User: The target is an SRPBCC family protein from Actinomycetes: MNGADAPTVLRLDEFLAHPPARVWQALTDPRLLARWFMPGDFRLTVGHRYTMTGMAMPGTGFSGTVQAEVLAFEPERMLRLGWRDADPASPAAADWTITWTLEPEGRGTRLFLTHEGFDPGSELQRRARPLLPRGRRRPLTDRLPARP

The starting design is a 94-residue minibinder: DFEDLFSDEDSKELKEQYENFKKKFEKIVDDDDDDDDYDDKISLLQLAFMISYIEAARYFLKEFLKNPDGGGNAFKEFMKKMQEIFDETLKKLK

Predicted starting complex, target first:
Amino acid sequence: MNGADAPTVLRLDEFLAHPPARVWQALTDPRLLARWFMPGDFRLTVGHRYTMTGMAMPGTGFSGTVQAEVLAFEPERMLRLGWRDADPASPAAADWTITWTLEPEGRGTRLFLTHEGFDPGSELQRRARPLLPRGRRRPLTDRLPARP
Amino acid sequence: DFEDLFSDEDSKELKEQYENFKKKFEKIVDDDDDDDDYDDKISLLQLAFMISYIEAARYFLKEFLKNPDGGGNAFKEFMKKMQEIFDETLKKLK
């Protein structure tokens, strides 16, 4: 990691013209999650393990089933999830961490998506790194409060 | 026509994400310098698929918040299109 200079964390951001409370509701209400993402038994409780079932995608390495865990949350500010394809042969069987971070911006929300768990020692994952989308405004650590 | 598979209300961000996904796959295929990379290229395609799926989730959320009545259909259509591109790309490797 330290000697590679390649980022081991994907960070993306997007402005949403909705208050943090509404964005938070969409991220944490299982009835809403089922409408925009994947059906599953989400509950906002640290340590809750659950399964999300999407459409099986033959050959893609996505089994159609994700094993997830709520790792941490801070209401209307941060939701951290463990994410793993249920198939141990999947390229996504590594324990990925997906963090949603919400920051108020005007009357809306700046939403950050952070994807961690890339293995810098894996040649496969290093070769995949340049395929990551460009779009983040700056690294997440630069978004921490620096102002008084 | 695959551009017609998204509703008129689907955001152009989802269409752009779909096109970026296609470009990622094409880049993996066009990087054919190595003679023993068939299995590696399949693994790269699978990883790119999963990464693109996760990245697109922010746009699924954005589209849902814009039009909650239509959000679920956009997700399913995007996933079907991603599968089609994956299958076509895999054929090009053979």

Where do they meet?

Expert: The binder's third helix lies along a largely hydrophobic site lined by target Trp36, Phe37, Trp83, Trp96 and Trp100, with charged Glu14 and Arg127 nearby. All structures and binding effects here are computed predictions, not laboratory measurements.

User: Does L47V+F49K+F64I push affinity up or down?

Expert: Far down, by prediction. Originally, binder Leu47 contacts target Trp96, Phe49 covers target Met57, and Phe64 rests against target Trp36. The variant has no reliable pose. Smaller or charged replacements plausibly weaken this hydrophobic packing, and the starting design remains the current lead.

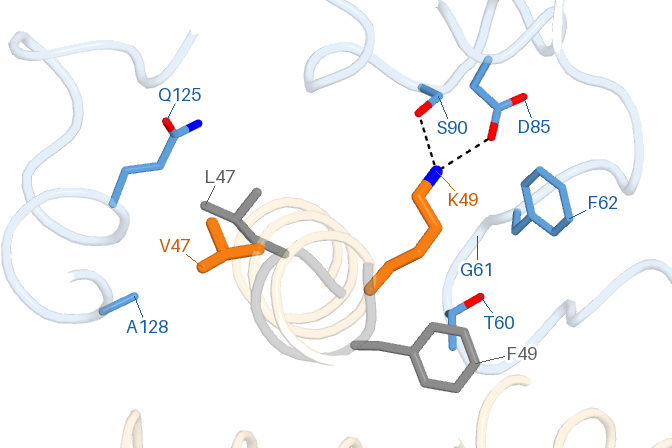
L47V and F49K (old side chains gray, new orange) are shown with target Thr60, Phe62 and Ala128 (blue). Only one of the repeated predictions is pictured each time, with dashes for its possible hydrogen bonds; the discussion ignores those that don't recur across predictions.

User: Is D31E+Y53L+L65R an improvement over the current lead?

Expert: No, it's a large predicted step backward, with no dependable placement. In the lead, binder Tyr53 meets target Met38, Leu65 meets target Arg22 and Val23, and loop residue Asp31 has no steady partner. Arginine at 65 might repel Arg22.

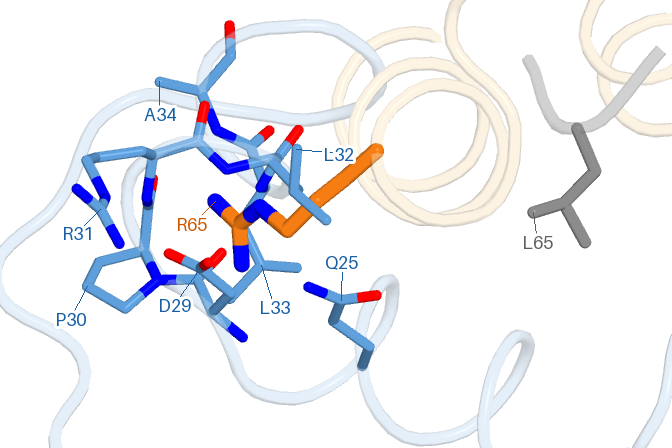
L65R is overlaid on the earlier pose, with target Gln25, Asp29 and Leu32.

User: With L47I+L61F+L65M, would the binder hold on more firmly?

Expert: No, less firmly, as modelled. Binder residue 47 trades target Trp96 and its neighbours for Phe118 and Leu124. Phe61 reaches more of the target, including Leu111, and Met65's backbone hydrogen-bonds to target His18. The pose shifts, and these gains may not repay the lost packing.

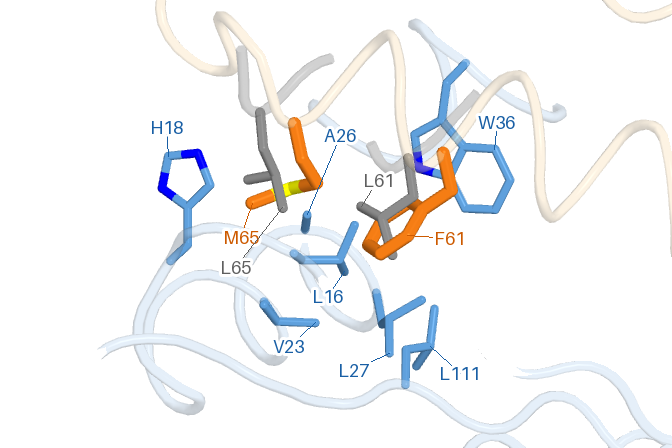
L61F and L65M are shown with target Leu16, His18, Trp36 and Leu111.

User: Estimate whether R58K+Y59H+K62E improves, impairs or maintains binding.

Expert: It is expected to impair it severely, leaving the pose uncertain. Binder Arg58 and Lys62 originally form salt bridges with target Glu14, which Tyr59 also touches. Glutamate at 62 probably turns attraction into repulsion.

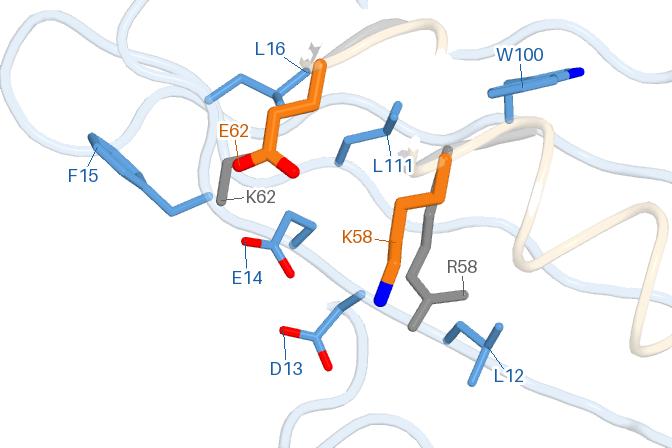
R58K and K62E are shown with target Leu12, Glu14 and Leu16.

User: Is D37Y+L61V+F86Y an upgrade?

Expert: No, it's a steep predicted downgrade, without a trustworthy pose. In the lead, binder Leu61 nestles against target Leu27 and Trp36, Phe86 lies over target Thr60, and Asp37 lacks steady contact. Valine may be too short, though its effect isn't isolated.

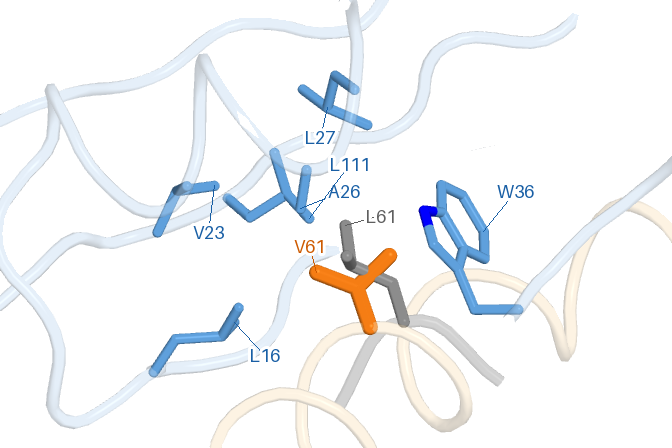
L61V is shown with target Leu27 and Trp36.

User: Report the expected outcome of F60Y+K62Q+F64R.

Expert: Binding is predicted to be greatly impaired, and no clear pose emerges. Binder Phe60 only grazes target Trp36, so likelier causes are losing Lys62's salt bridge and replacing Phe64 with a positive charge beside target Arg35.

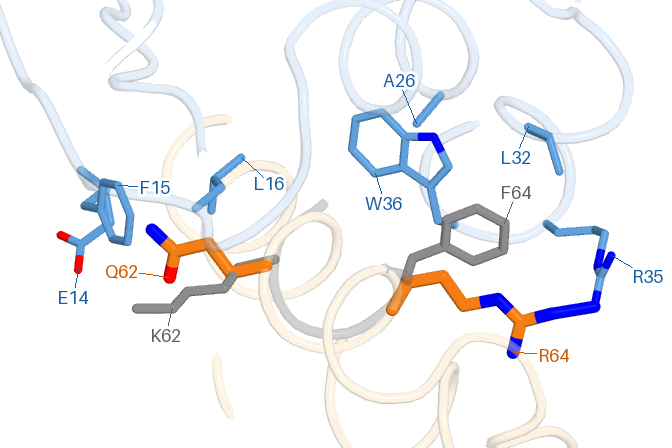
K62Q and F64R are shown with target Glu14, Arg35 and Trp36.

User: Which way does Y53H+L61Y+G72Q move affinity?

Expert: Sharply down in the prediction, with the placement unresolved. Binder Gly72 scarcely reaches target Arg35. The other mutations bring polar groups to hydrophobic contacts, at target Met38 for position 53 and Leu27 for 61, which could be costly.

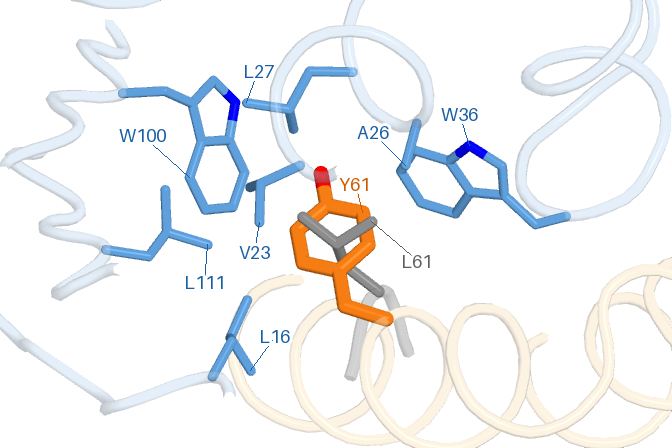
L61Y is shown with target Leu27, Trp36 and Trp100.

User: Is S43G+Q46Y+R58P an improvement?

Expert: Yes, a predicted improvement, and it becomes the current lead. Binder Gln46 hydrogen-bonds to the backbone of target Gly59; Tyr46 instead lies against target Met57 and Phe62 and hydrogen-bonds to Asp85, a setting suited to a ring with a polar tip. Gly43 largely releases target Leu124. Pro58 gives up the Glu14 bridge but touches target Trp100 and Leu113. Glycine and proline usually destabilize helices, and the pose shifts, so credit is hard to assign.

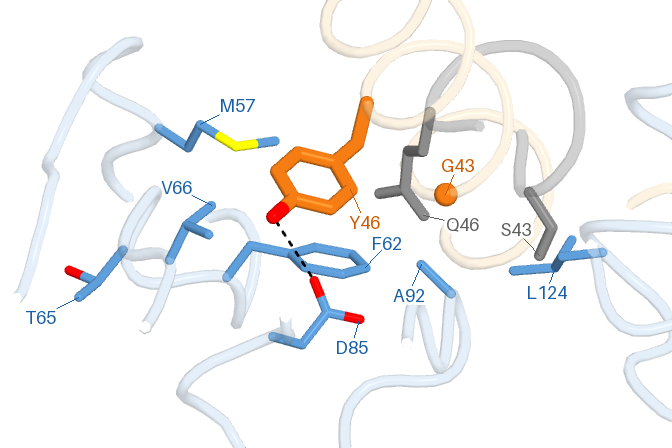
Q46Y and S43G are shown with target Met57, Phe62, Asp85 and Leu124.

User: Would D40L+L44R+L65S grip the target more firmly?

Expert: No, less firmly, by prediction. Binder Leu40 makes fuller contact with target Leu124, but Arg44 puts a positive charge near target Arg127, where leucine previously packs. Ser65 keeps its backbone bond to target His18 while losing packing against His18 and Arg22. Either change could hurt.

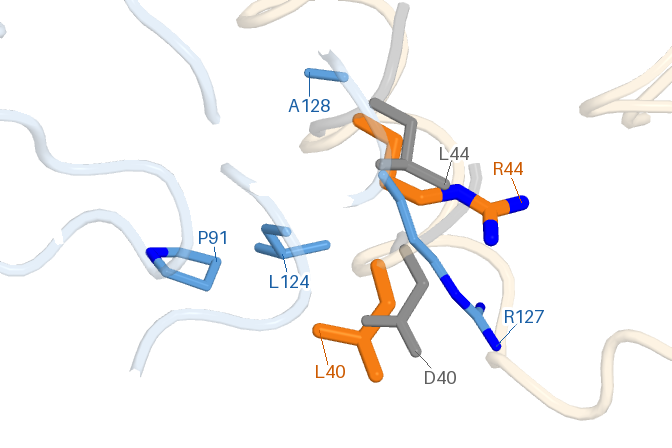
L44R and D40L are shown with target Leu124, Arg127 and Ala128.

User: Estimate the effect of I42Y+G43F+Y59D.

Expert: It impairs predicted binding. Binder Tyr42 loses target Phe62, which Phe43 picks up along with target Ala92. Asp59 replaces a ring resting on target Glu14 with a like charge, a plausible penalty.

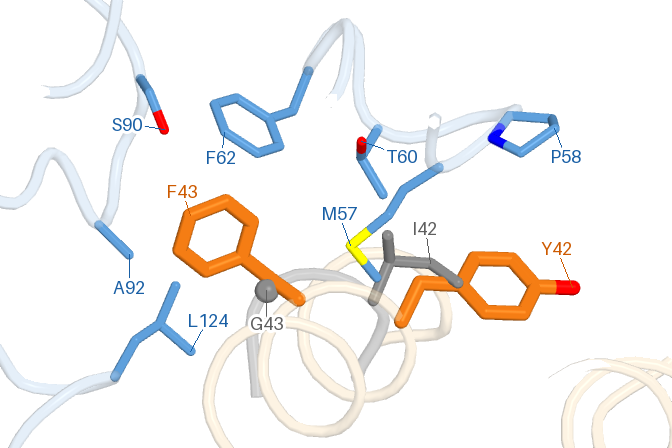
G43F and I42Y are shown with target Thr60, Phe62 and Ala92.

User: Is E13S+D36Y+Q83N an upgrade?

Expert: No, it's a sideways move in the prediction, so the lead stays. At binder position 36, a salt bridge to target Arg127 becomes a hydrogen bond plus packing. That may offset Ser13 losing a bridge to target Arg138 and Asn83 releasing target Met55 and Ala56.

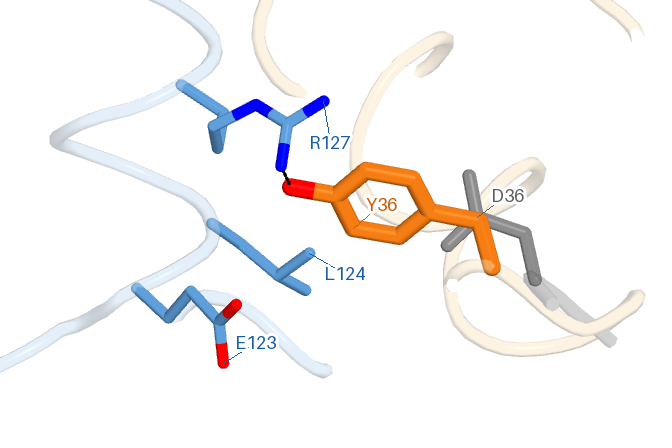
D36Y is shown with target Glu123, Leu124 and Arg127.

User: Report the expected outcome of N20D+Y59I+F75N.

Expert: Predicted binding improves, making this the current lead. Binder Asp20 gains contact with target Leu132, while Ile59 mostly withdraws from target Glu14. Phe75 leans on target Trp36 and Phe37; Asn75 hydrogen-bonds to both their backbones. An amide suits accessible backbone groups, although the gain belongs to the three mutations together.

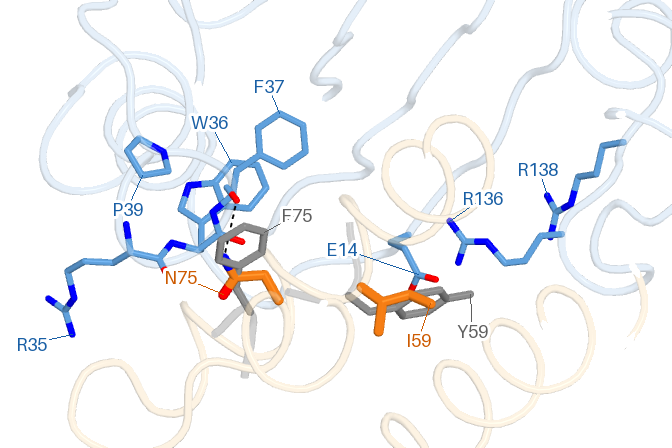
F75N and Y59I are shown with target Glu14, Trp36 and Phe37.

User: Does K24A+Y46F+E55Q push affinity up or down?

Expert: Neither direction, the prediction suggests. Binder Phe46 keeps the ring contacts with target Met57 and Phe62 but loses the Asp85 bond. Ala24 adds contact with target Leu132, whose backbone Gln55 now hydrogen-bonds to. The tyrosine hydroxyl is either dispensable or compensated for.

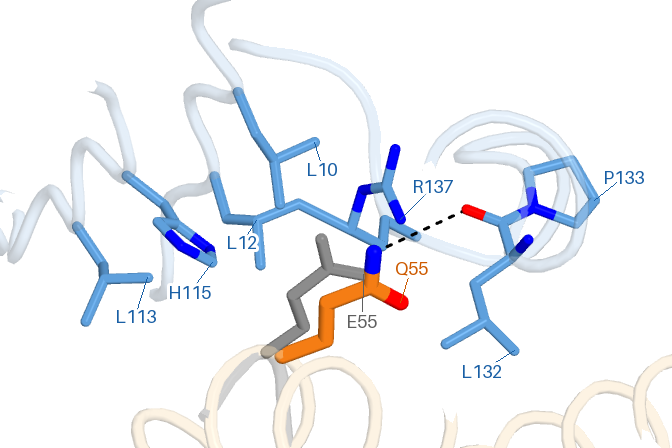
E55Q is shown with target Leu10, Leu12 and Leu132.

User: Is Q17L+F49L+F64Y an improvement over the current lead?

Expert: No, it's predicted to be on par. Binder Leu17 gains target Arg134, residue 49 moves from target Met55 to Met57, and Tyr64 retains target Arg35 and Trp36 but loses Leu32. Keeping 49 hydrophobic and 64 aromatic may explain the tolerance.

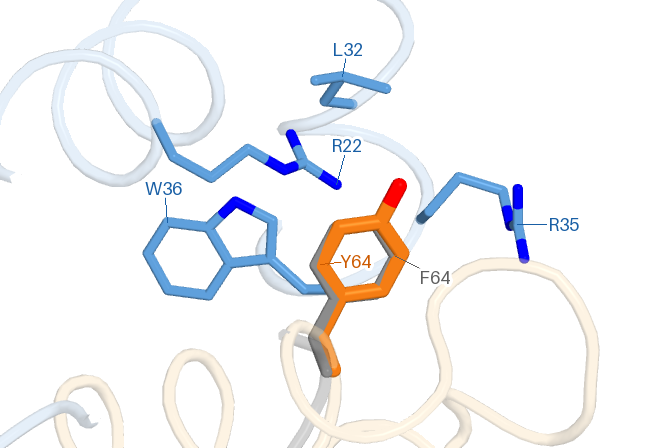
F64Y is shown with target Leu32, Arg35 and Trp36.

User: With E55K+K76R+Q83E, would the binder hold more firmly?

Expert: No, less firmly, as computed. Binder Lys55 still touches target Leu10 and Leu12, and position 76 loses only glancing contacts. Glu83 gives up target Met55 and the hydrogen bond to Ala56's backbone. Asn83 loses these too without an overall penalty, so that loss alone is an incomplete explanation.

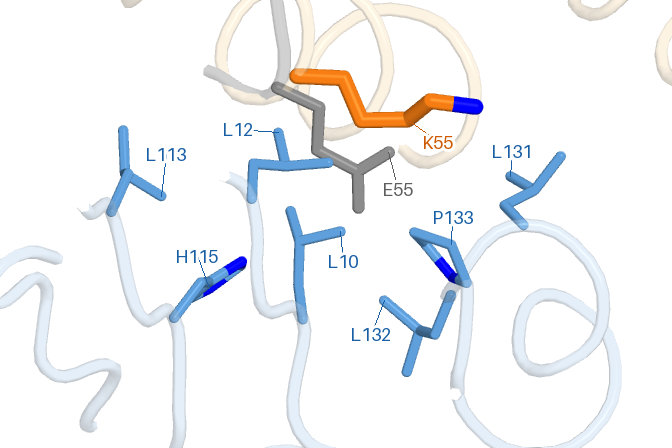
E55K is shown with target Leu10, Leu12 and Leu113.

User: Estimate how E13R+M50R+L65M affects binding.

Expert: It is expected to impair it. Binder residue 13 switches its salt bridge from target Arg136 to Glu14, and Met65 adds target Val23. Met50 sits against target Trp83 and Trp96; Arg50 loses Trp83 and bonds to target Ala94's backbone. A charge in this hydrophobic patch is a plausible cost.

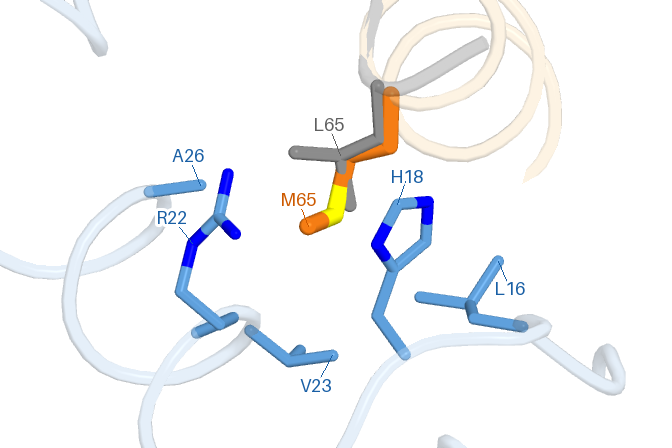
L65M is shown with target His18, Arg22 and Val23.

User: Is E55I+I59Y+K62Y an upgrade?

Expert: No, it's a predicted downgrade. Binder Ile55 retains target Leu10 and Leu12 and adds a backbone bond to target Arg137, while Tyr59 finds no steady partner. Tyr62 keeps target Leu16 but loses the Glu14 salt bridge, which may be the main cost.

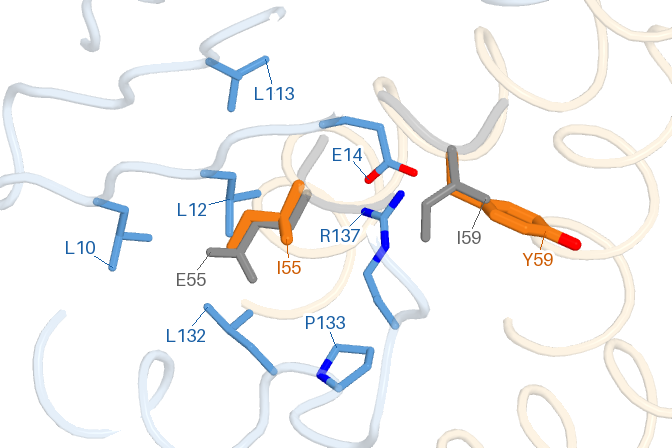
E55I and I59Y are shown with target Leu10, Leu12, Glu14 and Arg137.

User: Which design is best overall?

Expert: The one carrying N20D+S43G+Q46Y+R58P+Y59I+F75N, predicted to bind far better than the start, with a confidently modelled interface: DFEDLFSDEDSKELKEQYEDFKKKFEKIVDDDDDDDDYDDKIGLLYLAFMISYIEAAPIFLKEFLKNPDGGGNANKEFMKKMQEIFDETLKKLK

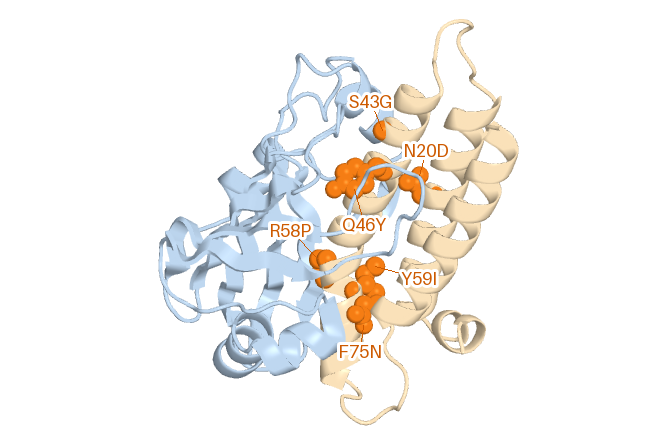
The final complex shows the target in pale blue, the binder in pale orange and the mutated side chains as orange spheres.

User: What does this target want from a binder?

Expert: The predictions favor a hydrophobic helix face: binder Leu47, Met50, Ile51 and Ile54 around target Trp96, Tyr53 against target Phe37 and Met38, Leu61 and an aromatic residue 64 against target Trp36, and Leu65 beside target His18. Around it, they favor Lys62 paired with target Glu14, a ring at 46 against target Met57 and Phe62, and Asn75 bonding to the target backbone.

They disfavor like charges near target Glu14, Arg35 or Arg127, charged residues at binder positions 49 and 50, and reshaping Leu47, Tyr53, Leu61 or Leu65. Because every variant combines mutations, each single-position preference remains an inference.